The surface covered by this 77-residue minibinder was a mostly helical patch, bordered by loops and a short stretch of strand, on a DUF4180 domain-containing protein from Bacteroidota.

Target sequence: MKEKTIISHKNDGLTFLEIRSEEQFINNVQDVPDLFGELYGQYYDGIILYERNITPDFFDLQTKLAGEILQKFSNYRIRLVIVGDWSKYTSRSLEAFICESNRGKTVNFSSSPTEALELLSRIN

Starting binder: GPSIEQLSYQVIFLKYMVLDAKESGESPATIRASFEEELADIHAQLEEKRAENGEEFEEEIEELEEEAEEIEEAIDQ

Here is the predicted structure of the unmutated complex.
């Protein structure tokens, strides 16, 4: 049985759910609607996920998995911040994508949950 | 259909997927085959947004159309 700990953060009228788990639970595109189903009935504007809970294939742009997964968050109008260690990735294209994504508010990549919350507050 | 904001994100992601494929040494023919359907869909969605919104988002739509065209040109470079 997979267990997730959900921590609710409220800031300036927005609610974000931080999901903590020791398991990799985002392995394919279908896992995203399944996650939304697990959160049914809760009010939130966005989700904070951790890199360790997402398949490494997500971070290989050639798999197209990132595009498909992020499209699901966009289609449901749910903001996403992924917390992780981005310095270990050496692909110039991935680094540039992360940098450009961080200039917007749909998907952000941060190095800590504290930074994630700061990013979400600034985009308000 | 997707909002203009959602389309902007799709174009950005496509740009970096094409760049990554080029960095990996994939041929222009392979890159085009990999992304031609997505490019066509983006163009069609932008035409729908232009028709739906009149002049309200004209600059944003034009910018995305130009970016999509630049992506297509980059495949052959």

All structures and outcomes here were computed rather than measured, and real binding may differ. Each round applied one or more swaps to the best binder so far, called the template, and only predicted improvements were carried forward.

## Round 1

Predicted affinity fell below that of the starting design after Tyr16 to Met, in the binder's first helix. Neither design could be placed reliably on the target, so contacts offered no explanation.

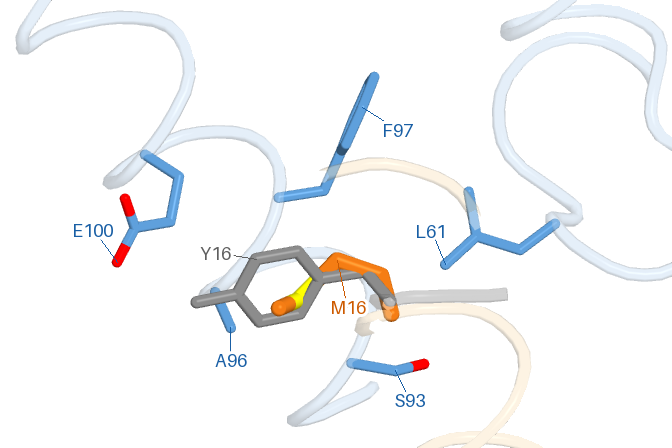
Tyr16 to Met near target Ala96, Phe97 and Glu100, with the old side chain gray, the new one orange and target residues blue. Throughout, dashed lines are the polar contacts of just the one model drawn; the text counts only contacts that most of the models share.

## Round 2

For Ser24 to Arg, in helix 1, the computed verdict was favorable, and the swap was kept. The binder now took a defined position, with arginine lying against target Gln62 and hydrogen bonding to it. Its long reach probably supplied an anchor that serine could not.

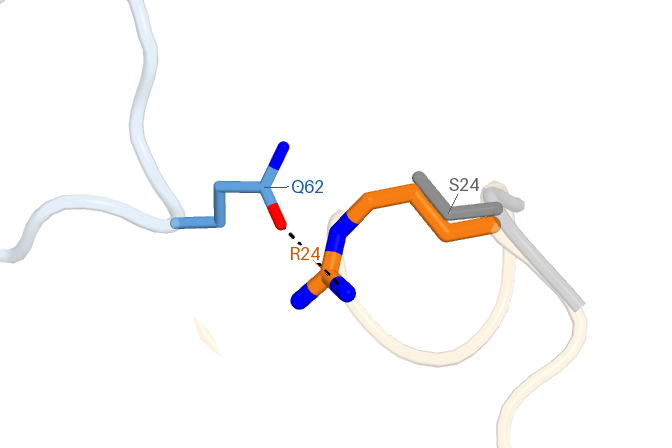
Ser24 to Arg beside target Gln62.

## Round 3

The Ile12 to Leu variant was expected to bind about as tightly as the template, and was set aside. Both isomers reached from helix 1 to target Phe97 and Glu100, suggesting that branching mattered little here.

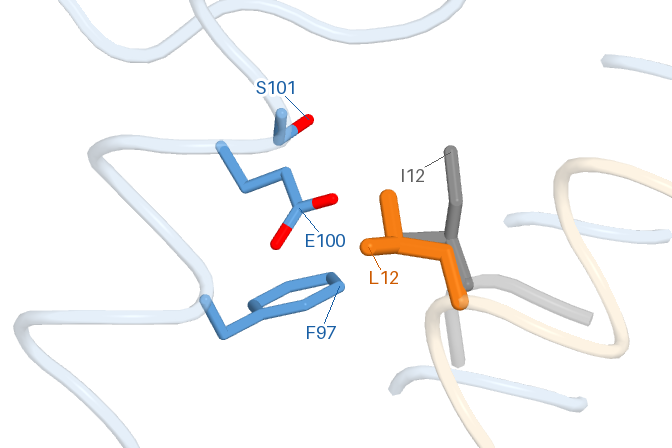
Ile12 to Leu with target Phe97, Glu100 and Ser101.

## Round 4

With Tyr16 to Leu in place, the binder was predicted to hold far more loosely. Tyrosine had covered target Ala96, Phe97 and Glu100 and hydrogen bonded to the glutamate, whereas the variant had no dependable placement. Leucine, like methionine, lacks the broad ring and hydroxyl that this site appeared to need.

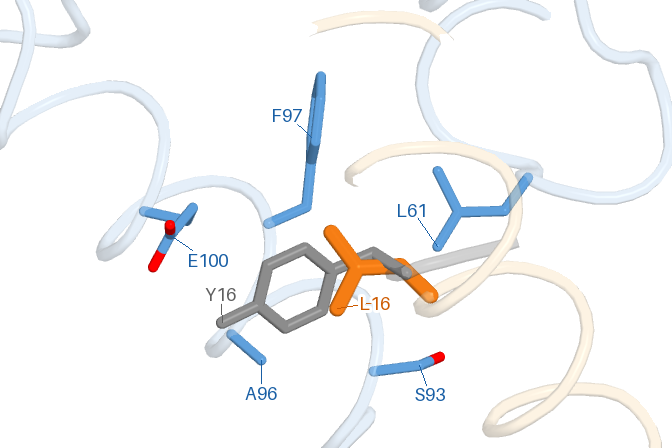
Tyr16 to Leu near target Ala96, Phe97 and Glu100.

## Round 5

Modelled with the target, Phe13 to Val seemed a stronger binder and became the template. This helix 1 phenylalanine had touched target Leu61, Ala66, Gly67 and Phe97; valine retained only Phe97. The smaller group may have let the helix settle better: binder Gly1 and Gln6 reached target Arg77, and binder Asp20 left the like charge of target Asp60.

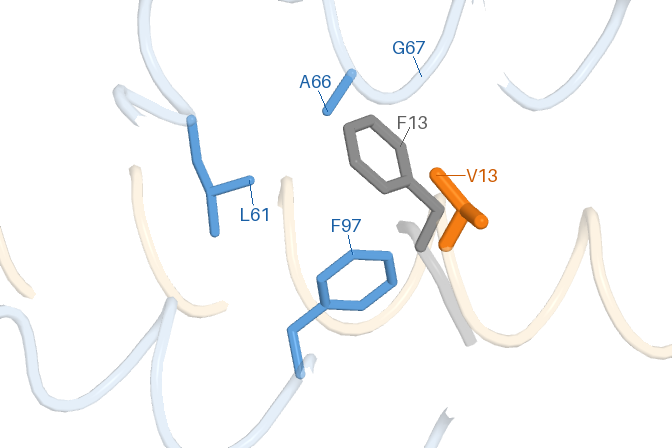
Phe13 to Val among target Leu61, Ala66, Gly67 and Phe97.

## Round 6

Gln10 to Lys, in helix 1, gave stronger computed binding and was retained. Lysine preserved the hydrogen bond to target Asn75, added hydrogen bonding with target Gln71, and lay along Gln71 and Ser74. A flexible stem ending in a hydrogen bond donor plausibly suited this polar patch.

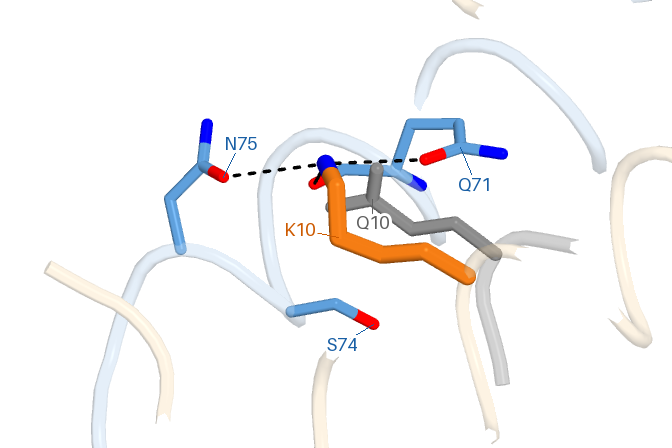
Gln10 to Lys with target Gln71, Ser74 and Asn75.

## Round 7

Predicted affinity decreased following Glu26 to Lys, in the loop after helix 1. A salt bridge with target Lys64 gave way to a hydrogen bond with target Gln62, probably a poor trade while the template had that charge pair.

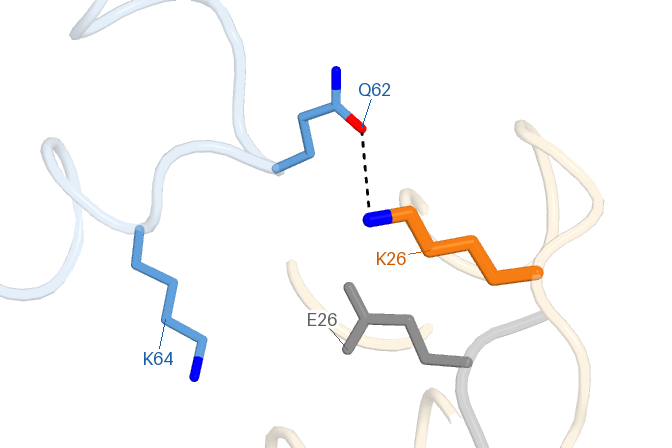
Glu26 to Lys near target Gln62 and Lys64.

## Round 8

The modelled verdict on Phe35 to Tyr, in helix 2, was neutral. Phenylalanine had rested against target Lys64, which tyrosine only grazed. That lysine lost its salt bridge to binder Glu26 but gained a hydrogen bond with binder Ser34 and was no longer close to the positive binder Arg24, so the changes may have cancelled.

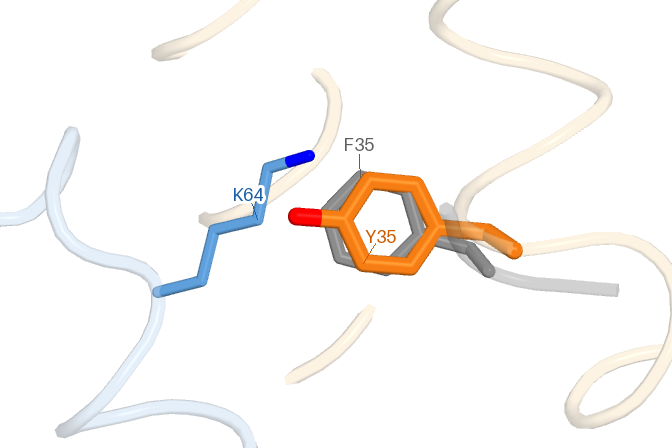
Phe35 to Tyr beside target Lys64.

## Round 9

Tyr9 to Trp, Asp20 to Pro and Glu26 to Asn together were expected to weaken binding greatly. Binder Tyr9 had contacted target Phe97, Ser101, Thr106 and Val107, Asp20 had hydrogen bonded to target Ser93, and Glu26 had paired with target Lys64. No reliable complex remained. Proline may have disrupted helix 1, but its effect was not isolated.

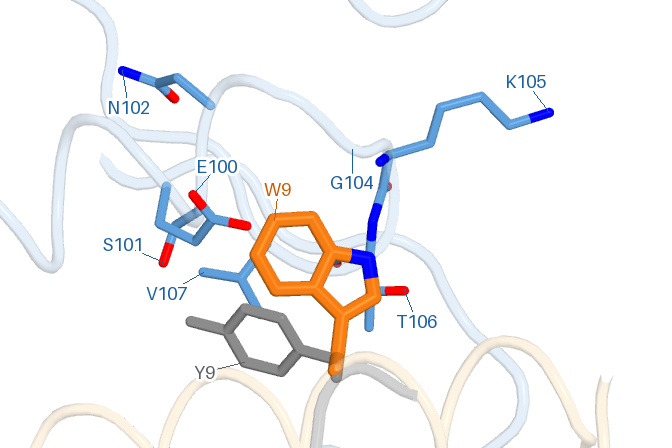
Tyr9 to Trp, laid onto the earlier design's pose, near target Ser101, Thr106 and Val107.

## Round 10

Once Gln6 to Ile was made, early in helix 1, the modelled binder held more loosely. Isoleucine touched target Ser74 and Arg77 but could not replace glutamine's hydrogen bond to the backbone of target Tyr76. Binder Lys10 also lost its hydrogen bonds with target Gln71, suggesting that nonpolar contact did not repay the polar losses.

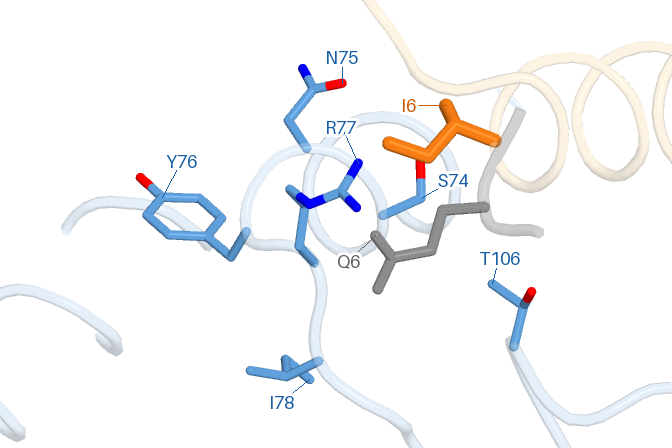
Gln6 to Ile with target Ser74, Tyr76 and Arg77.

## Round 11

In the model, Gln6 to Asp with Arg24 to Ser appeared a much weaker binder. Glutamine had engaged target Tyr76 and Arg77, and arginine target Gln62; the variant found no clear placement. Shortening both may have released both ends of helix 1, though their shares were unknown.

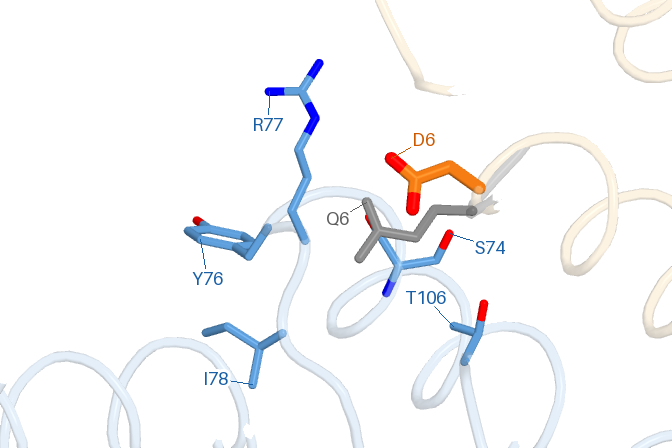
Gln6 to Asp near target Ser74, Tyr76 and Arg77.

## Round 12

Evaluated together, Tyr9 to Leu and Ile12 to Leu strengthened predicted binding, and both were kept. The binder shifted, and position 9 exchanged a hydrogen bond to target Ser101 for contact with target Leu70 and Gln71, still touching Thr106. Binder Leu12 met target Phe97 as well as Glu100, which gained a salt bridge from binder Lys15. Better nonpolar fit was a plausible cause. Leu12 alone had been neutral, hinting at position 9, but on an older template.

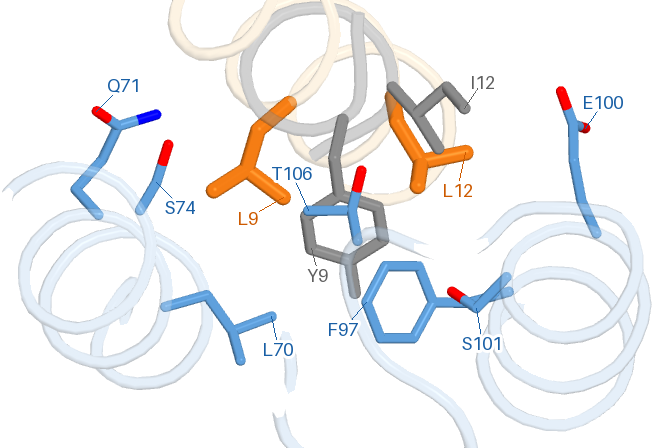
Tyr9 to Leu and Ile12 to Leu with target Leu70, Gln71, Phe97, Glu100 and Thr106.

## Round 13

Computed affinity dropped following Arg24 to Ala. By now the arginine formed a salt bridge with target Asp60 and leaned on target Gln62. Alanine made no lasting contact, presumably lacking both the reach and the charge.

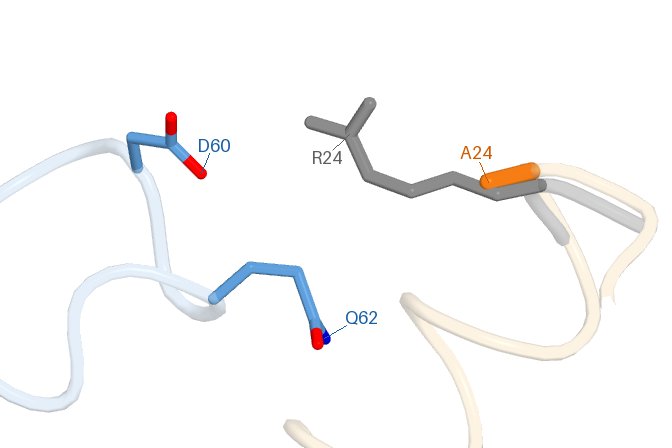
Arg24 to Ala near target Asp60 and Gln62.

## Round 14

For Ser3 to Thr, Glu26 to Lys and Lys49 to Leu, the predicted verdict was favorable, and all three entered the template. None of the old residues had steadily touched the target, so unlike in round 7, Glu26 had no salt bridge to lose. In the binder's loops, Thr3 brushed target Arg77 and Lys26 brushed target Gln62, while Leu49 in helix 2 stayed clear. Binder Ser34 and Phe35 gained contact with target Lys64, which may have helped, but no single swap could be credited.

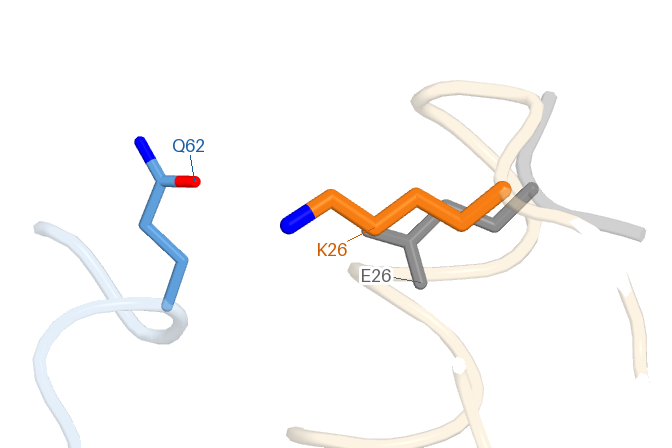
Glu26 to Lys beside target Gln62.

## Round 15

The variant with Leu9 to Val, Val13 to Asn and Ser34 to Gln was expected to bind far more weakly. Position 9 traded target Thr106 for Gln71, and Asn13 hydrogen bonded to the backbone of target Gly67 but left Phe97. Target Lys64 lost its hydrogen bond to the backbone of binder residue 34, its contact with binder Phe35 and its salt bridge with binder Glu38. Either a poorer nonpolar fit or a loosened helix 2 could have contributed.

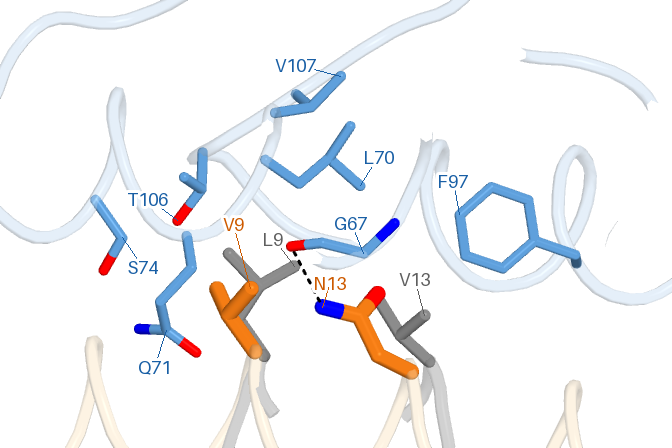
Leu9 to Val and Val13 to Asn with target Gly67, Leu70, Gln71 and Phe97.

## Round 16

With Glu5 to Ala, Phe35 to Tyr and Leu39 to Phe, the binder was predicted to bind much as before. Position 5 in helix 1 only skimmed the target, and position 39 in helix 2 stayed off it. Tyr35 remained against target Lys64 and added a hydrogen bond to target Gln62, without evident benefit.

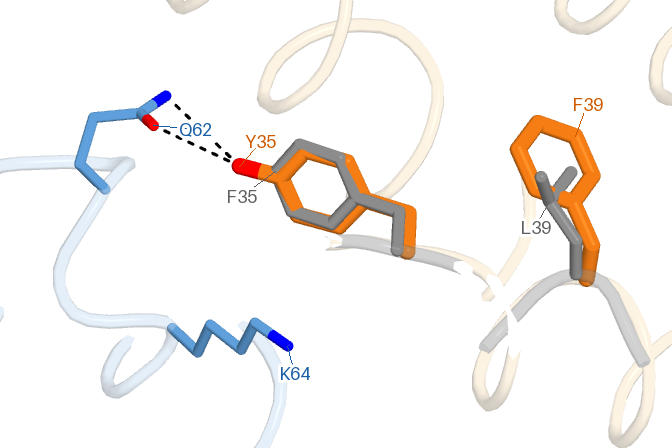
Phe35 to Tyr and Leu39 to Phe with target Gln62 and Lys64.

## Round 17

Modelled in complex, the combination of Leu19 to Ala, Phe35 to Tyr and Phe57 to Leu seemed about equal to the template. Tyr35 again hydrogen bonded to target Gln62, perhaps merely replacing a bond to water. Position 19 in helix 1 still grazed target Ser93, and binder loop position 57 had no stable contact either way.

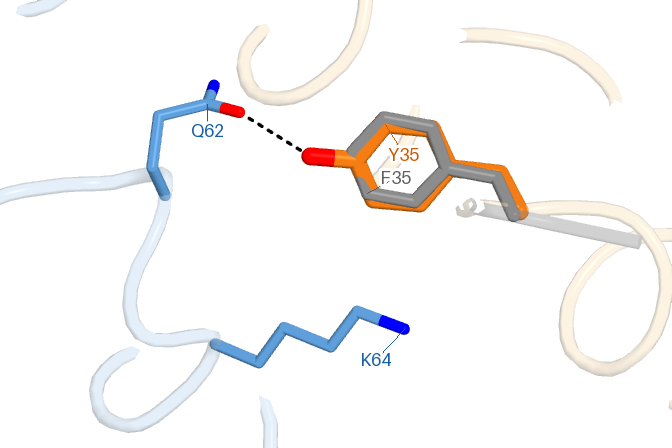
Phe35 to Tyr with target Gln62 and Lys64.

## Round 18

Glu67 to Lys, in helix 3, left computed binding about as strong as the template's. Neither residue engaged the target, which probably made the charge reversal harmless.

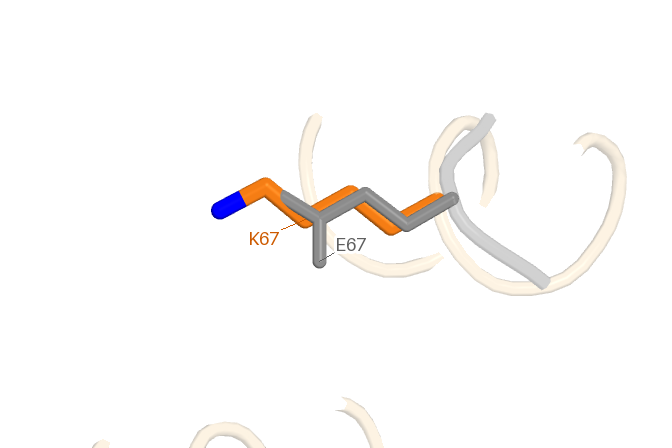
Glu67 to Lys, with no target residue close enough to draw.

## Round 19

Predicted affinity was maintained following Leu19 to Ala alone. Both side chains made only glancing contact with target Ser93, so leucine's bulk seemed dispensable. New hydrogen bonds from binder Met17, Asp20 and Lys26 to target Gln62 brought no clear gain.

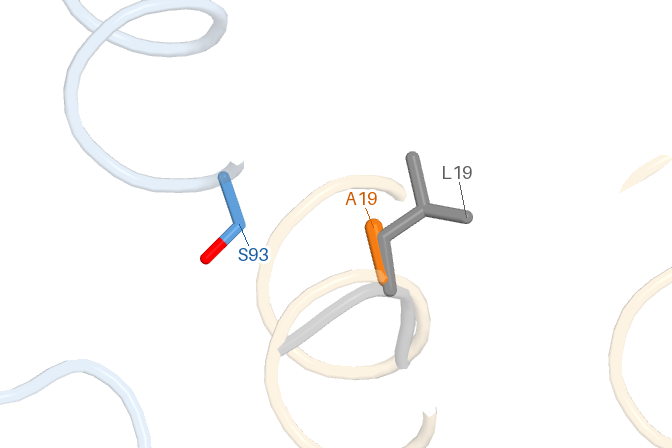
Leu19 to Ala beside target Ser93.

## What the predictions favored

The best design came from round 14 and was predicted to bind far better than the start, with a confidently modelled interface. It carried Ser3 to Thr, Tyr9 to Leu, Gln10 to Lys, Ile12 to Leu, Phe13 to Val, Ser24 to Arg, Glu26 to Lys and Lys49 to Leu.

Final binder: GPTIEQLSLKVLVLKYMVLDAKERGKSPATIRASFEEELADIHAQLEELRAENGEEFEEEIEELEEEAEEIEEAIDQ

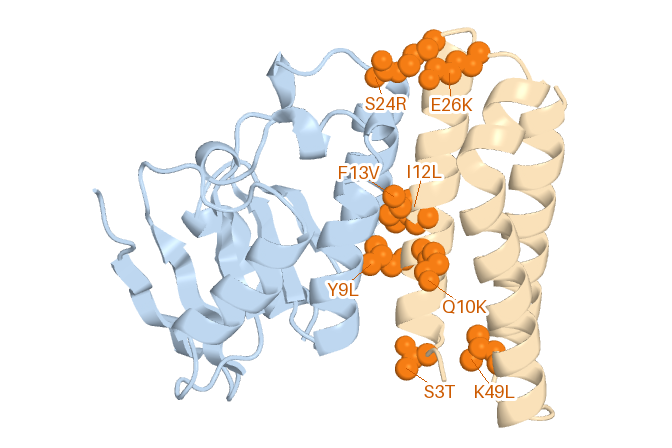
The final complex, with the target pale blue, the binder pale orange and side chains that differ from the start as orange spheres.

The predictions favored an interface carried by helix 1. Its center used moderately sized aliphatic residues, Leu9, Leu12 and Val13, across target Gly67, Leu70, Phe97 and Thr106, with Tyr16 offering a ring and hydroxyl near target Phe97 and Glu100. Polar residues lined the edges: binder Gln6 and Lys10 at target Gln71, binder Asp20 and Glu23 at target Ser93, and the positive Lys15 and Arg24 opposite target Glu100 and Asp60. Binder Met17 joined Ser34, Phe35 and the acidic Glu38 of helix 2 around target Lys64.

The models argued against losing the tyrosine at binder position 16, shortening Arg24, placing a bulky ring at 13 or isoleucine at 6, and reversing a charge engaged in a salt bridge. Proline at 20 and asparagine at 13 were suspect, though tried only in combinations. Swaps at binder positions 19 and 67, or an added hydroxyl at 35, made little predicted difference.